# Reading a Nanobody Interface, One Mutation at a Time

An arginine on a helix, positively charged and ringed by greasy and acidic neighbors, gives this site its character. It belongs to the DUF6396 domain-containing protein from Comamonas sp. NoAH, and the binder is a nanobody. Structures and binding changes alike are computed here, not measured, so whether any design really binds is unknown.

Target sequence: ADLGSPDGQAHVGDILIFDFKKRELGKSMLECAVAQNSALAAKNLADYHLIVSKDLALMLQALQKSTELGNSMAAFSLYRIFKSGDTGISEHAPITIDLERSRRYKKISDVLDQKPGAQLPEINSIVPLPPAPLPEWDGSFSFQRQPSAQ

Starting binder sequence: QVQLQESGGGLVQAGGSLRLSCAASERISSFYAVGWFRQAPGREREFLAQIRIKYNYTYYAESVKDRTTISRDNAKNTVYLEMNNLNADDTGIYFCAATKYLAFSRSEHYDYWGQGTQVTVSS

Residues are counted sequentially along each chain. The arginine is target R80. In the starting model, the binder's third loop (CDR3) meets it with a salt bridge from D111 and a backbone hydrogen bond from H109. Nearby, CDR3 residues Y101 and L102 lie against the target's M73, F76, S77 and I81. The second loop (CDR2) covers another patch: K54 pairs with the acids D14 and D47, while Y55 rests on F18, D47 and I51. Each step below mutates the parent, meaning the best design so far.

## Step 1: F104H

Problem: Is the F104H variant predicted to be a stronger or weaker binder than the parent?

Solution: Weaker, by prediction, so the parent stays. F104, in CDR3, sits against the target's D86 and G88. The model gives H104 no reliable placement, so its contacts can't be read. One possible reason is polarity: histidine keeps a ring but is less greasy than phenylalanine.

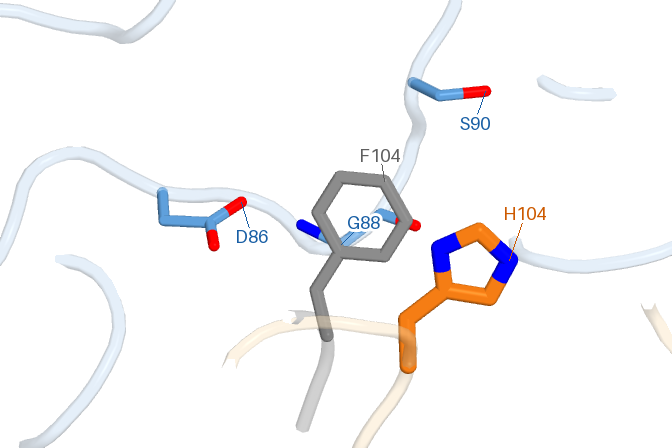
F104H, with the old side chain gray, the new one orange and the target's D86, G88 and S90 blue. Only one of the repeated predictions is pictured each time, with dashes for its possible hydrogen bonds; only those that persist from model to model count as bonds in the text.

## Step 2: L102R

Problem: In what direction, if any, would L102R move predicted binding to the target?

Solution: Downward; the parent is unchanged. L102, in CDR3, nestles against the target's S77 and I81. With arginine there, the model does not settle on a trustworthy pose. Probably the charge is the trouble, since a positive side chain is a poor partner for greasy I81.

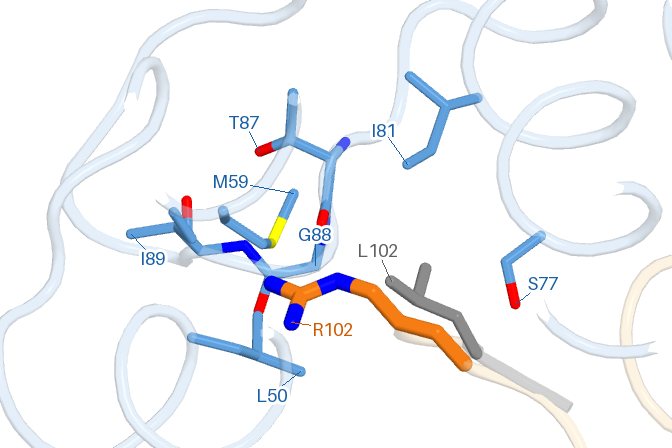
L102R laid onto the parent's pose, near target residues L50, M59, S77, I81, T87, G88 and I89.

## Step 3: S105T

Problem: In which direction does S105T push predicted binding?

Solution: Upward, and T105 joins the parent. Residue 105, in CDR3, only grazes the target's D86, as serine or as threonine. Elsewhere, the binder's R106 now lies against D86, while K54 lets go of F18. These small shifts don't clearly explain the gain.

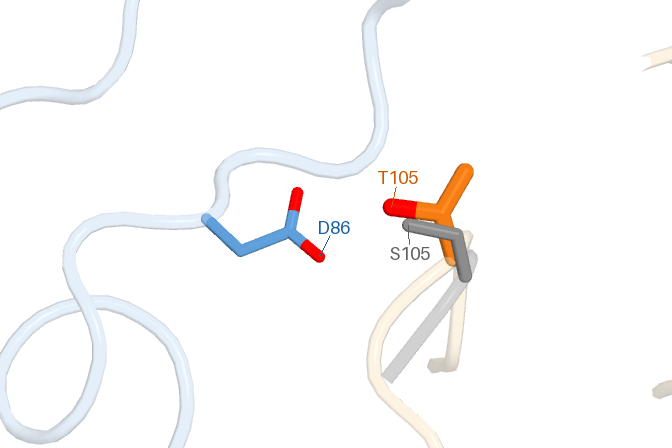
S105T beside the target's D86.

## Step 4: Y55L

Problem: I'm deciding whether to order the Y55L variant of this binder. Is it predicted to bind the target better or worse than the parent?

Solution: Much worse; the predicted drop is large, and Y55 stays. In the parent this CDR2 tyrosine covers the target's F18, D47 and I51 and hydrogen-bonds to D47. The leucine variant has no dependable pose to compare. Leucine can still offer grease, but it has no polar group to hydrogen-bond with D47, which likely matters.

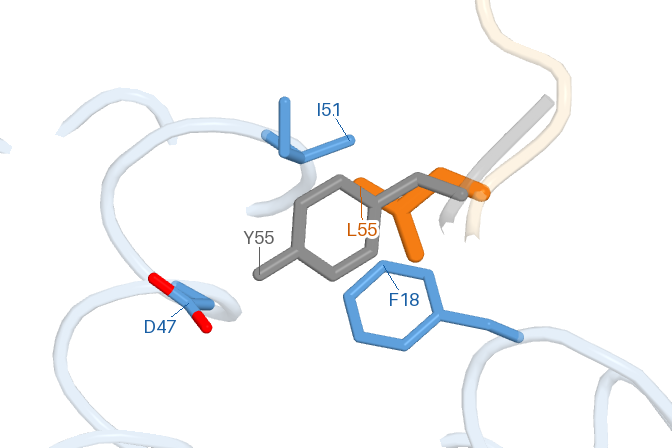
Y55L laid onto the parent's pose, with the target's F18, D47 and I51.

## Step 5: F104M

Problem: Will F104M let the binder engage the target more strongly, according to the model?

Solution: No, less strongly, so F104 remains. In the current parent, F104 leans on the target's G88 and S90. M104 has no well-defined position in the model, so the contacts can't say why it loses. Methionine is hydrophobic too, which suggests that grease alone is not enough here.

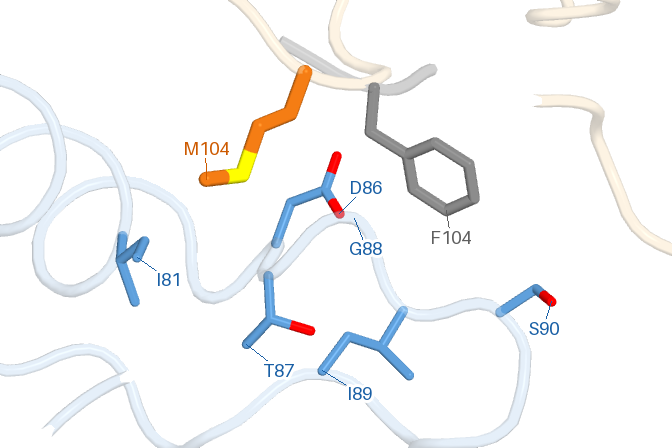
F104M among the target's I81, D86, T87, G88, I89 and S90.

## Step 6: H109N

Problem: Is the H109N variant predicted to be a stronger or weaker binder than the parent?

Solution: Stronger, and N109 is carried forward. Like H109, N109 lies against the target's R80 and makes a backbone hydrogen bond to it; it also gains a hydrogen bond to S84. Around it, T99 hydrogen-bonds to R80, Y101 reaches R80, and F104 makes a backbone hydrogen bond to D86. In exchange, K54 loses its packing against D14 and its hydrogen bond to N44, and Y59 leaves S90. Asparagine's smaller size may help CDR3 settle here.

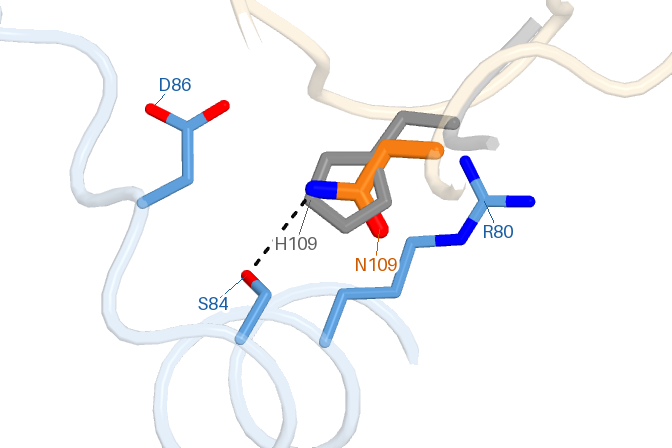
H109N facing the target's R80, S84 and D86.

## Step 7: S107A

Problem: In what direction, if any, would S107A move predicted binding to the target?

Solution: No clear direction; it is about level with the parent, which stays as it is. This CDR3 position has no steady contact with the target, before or after. Y59 picks up S90 and F104 drops E91, a modest trade. Removing a small hydroxyl that touches nothing would be expected to matter little.

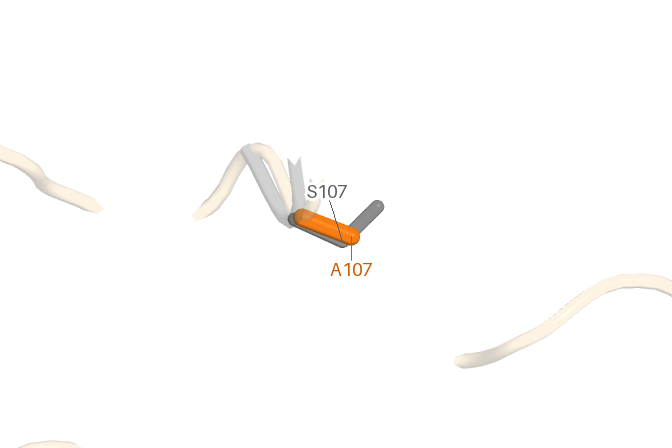
S107A, with no target residue close enough to be drawn.

## Step 8: E108T

Problem: In which direction does E108T push predicted binding?

Solution: Downward, and E108 is kept. This CDR3 glutamate makes only light contact with the target's K83 and S84, and T108 makes no steady contact at all. Elsewhere Y59 gains S90 and F104 loses E91, just as in the neutral S107A step, so those shifts are weak suspects. A likelier cause is the loss of a negative charge near positively charged K83.

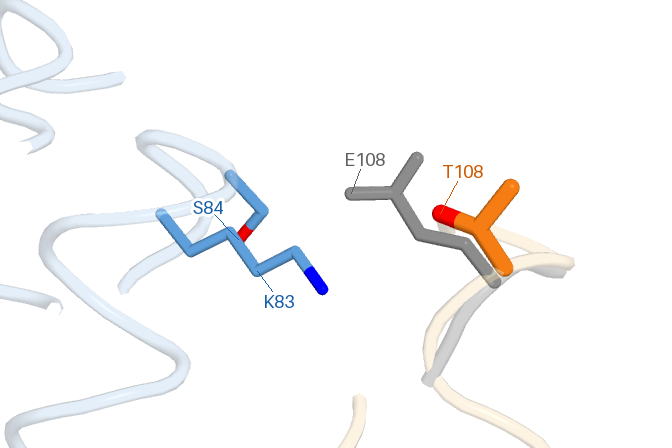
E108T near the target's K83 and S84.

## Step 9: R52H

Problem: I'm deciding whether to order the R52H variant. Does the model expect it to bind better or worse than the parent?

Solution: Better, and H52 enters the parent. In the starting design, the side chain of R52, in CDR2, hydrogen-bonds to the backbone of the target's G88. H52 gives that up and rests against I51 instead. Y32 gains a hydrogen bond to D47 and Y55 one to D14, while Y101 loses R80 and F104 loses E91. Perhaps a less strongly charged side chain simply suits greasy I51 better.

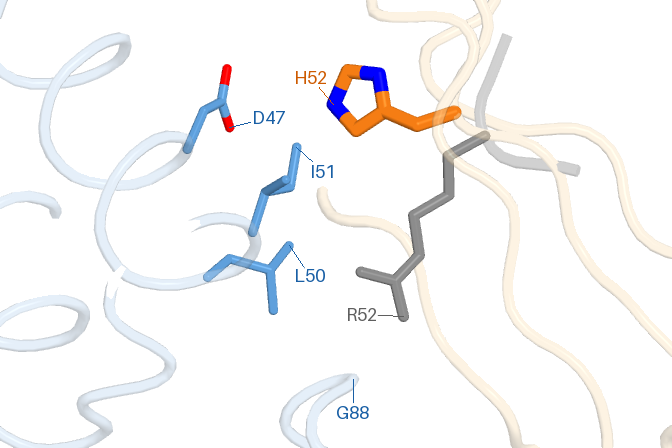
R52H with the target's D47, L50, I51 and G88.

## Step 10: H52I

Problem: Will H52I let the binder engage the target more strongly, by prediction?

Solution: Yes, more strongly, so I52 replaces H52 in the parent. The residue still sits on the target's I51, now as one greasy side chain against another, which probably suits the spot. F104 also gains contact with L50 and T87, though L102 loses I81.

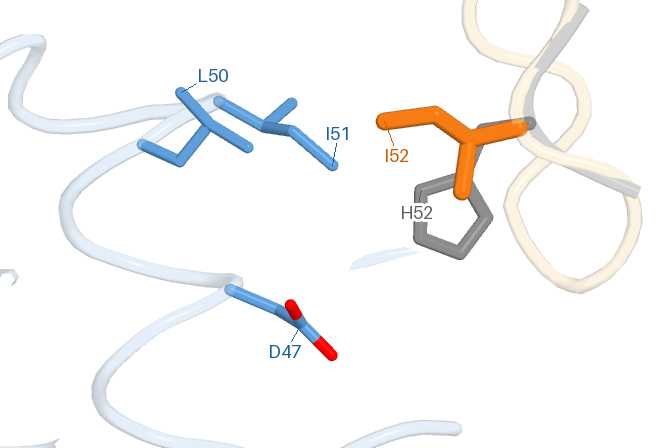
H52I beside the target's D47, L50 and I51.

## Step 11: Y101M

Problem: Is the Y101M variant predicted to be a stronger or weaker binder than the parent?

Solution: Weaker; Y101 stays. This CDR3 tyrosine lies against the target's M73 and F76. M101 keeps both and even adds R80, so counting neighbors would mislead. Y32 does lose its packing against D47. Methionine lacks tyrosine's aromatic ring, which may be what the site misses.

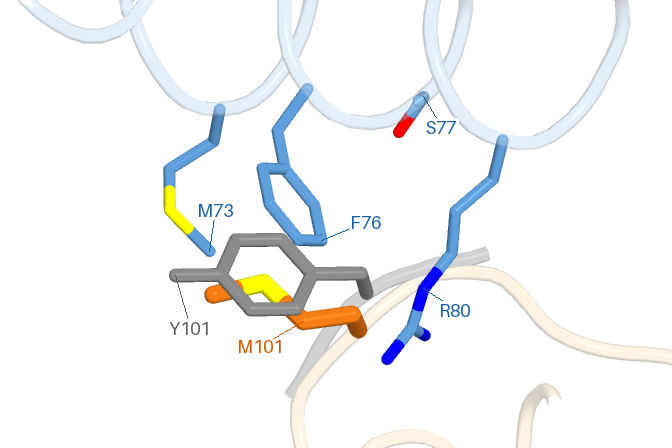
Y101M among the target's M73, F76, S77 and R80.

## Step 12: K100I

Problem: In what direction, if any, would K100I move predicted binding to the target?

Solution: Nowhere much; it is about equal to the parent, which is left alone. K100, in CDR3, merely brushes the target's M73, whereas I100 lies firmly against it. But T99 loses its hydrogen bond to R80. The greasy gain and the polar loss may roughly cancel.

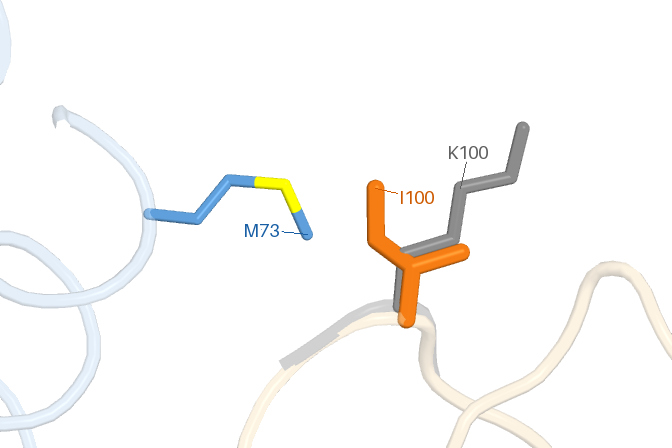
K100I next to the target's M73.

## Step 13: Y32L

Problem: In which direction does Y32L push predicted binding?

Solution: Sharply downward, so Y32 stays. This tyrosine, in the first loop (CDR1), lies against the target's D47 and hydrogen-bonds to it. L32 has no steady contact with the target, and F104 loses L50 as well. Leucine's side chain cannot form hydrogen bonds, so it likely has little to offer an acid.

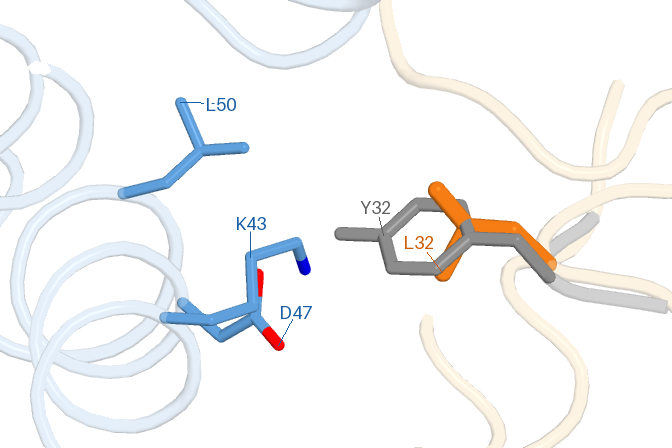
Y32L near the target's K43, D47 and L50.

## Step 14: N109H

Problem: I'm deciding whether to order N109H, which restores the starting residue. Is it predicted to bind better or worse than the parent?

Solution: Far worse, and N109 stays. H109 keeps the backbone hydrogen bond to the target's R80 and the hydrogen bond to S84, so neither explains the fall. It no longer packs against R80 and presses on D86 instead. Meanwhile F104 and T105 lose their backbone hydrogen bonds to D86, and F104 trades away L50 as L102 gains it. The bulkier histidine may be crowding the loop.

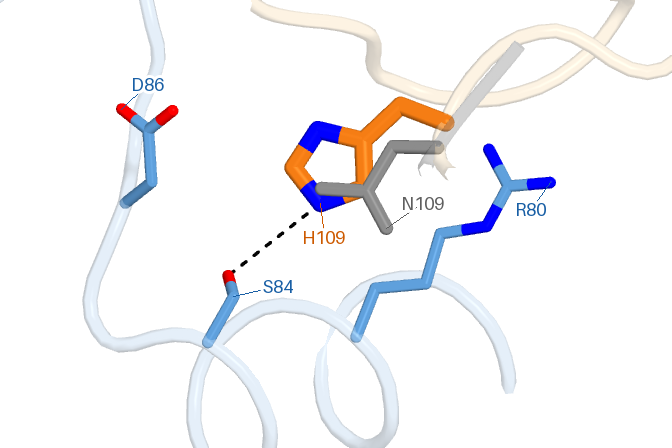
N109H with the target's R80, S84 and D86.

## Step 15: F104L

Problem: Will F104L let the binder engage the target more strongly, as the model sees it?

Solution: No, about as strongly, so the parent keeps F104. In this parent F104 touches the target's L50, D86, T87 and G88 and makes a backbone hydrogen bond to D86. L104 touches R80, D86 and T87 without that bond. Y59 gains a hydrogen bond to S90, and L102 gains L50. Leucine is also greasy, and the new contacts may make up for the lost ones.

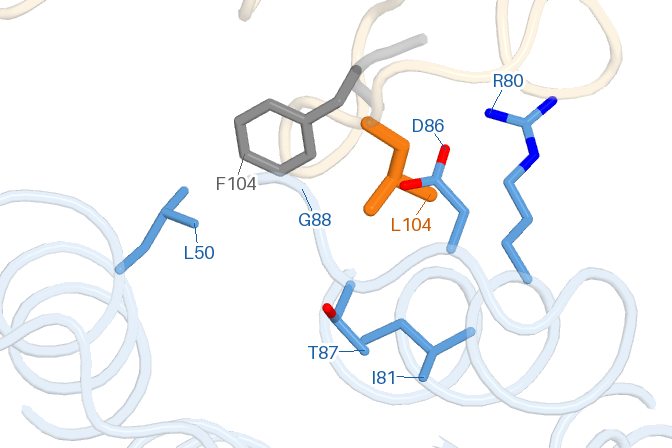
F104L surrounded by the target's L50, R80, I81, D86, T87 and G88.

## The best design

The best design is the parent from step 10, which carries R52I + S105T + H109N. It is predicted to bind far more strongly than the starting design.

Final binder sequence: QVQLQESGGGLVQAGGSLRLSCAASERISSFYAVGWFRQAPGREREFLAQIIIKYNYTYYAESVKDRTTISRDNAKNTVYLEMNNLNADDTGIYFCAATKYLAFTRSENYDYWGQGTQVTVSS

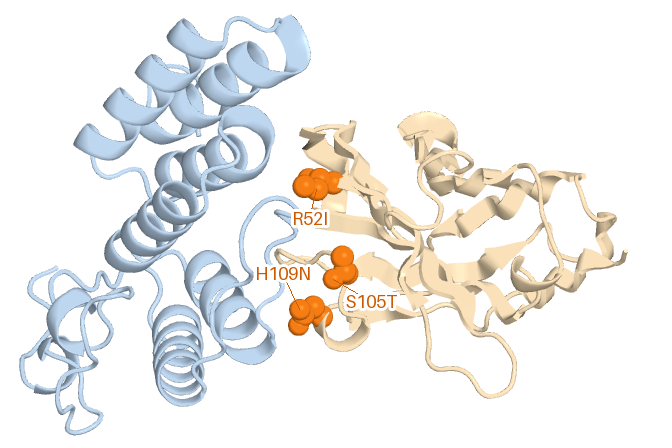
The whole final complex, with the target pale blue, the binder pale orange and the side chains that differ from the start shown as orange spheres.

## What this target wants from a binder

The predictions favor tyrosines at binder positions 32 and 55, where ring and hydroxyl together serve the target's D47; leucine costs dearly at both. At 52, beside I51, they favor isoleucine over histidine, and histidine over arginine.

In CDR3, tyrosine suits 101 better than methionine, and leucine suits 102 better than arginine. Position 104 accepts phenylalanine or leucine but not histidine or methionine, though these were tried in different parents. Position 109, beside R80, favors compact asparagine over histidine, a preference seen in both directions. Threonine beats serine at 105 for reasons the contacts leave open, and glutamate beats threonine at 108.

Positions 100 and 107 tolerate the one swap each received. K54 and D111 were never mutated, but their modelled salt bridges, to D14 and R80, make them sensible to keep. Above all, avoid placing a positive charge against the greasy patch, or giving up a tyrosine that serves D47.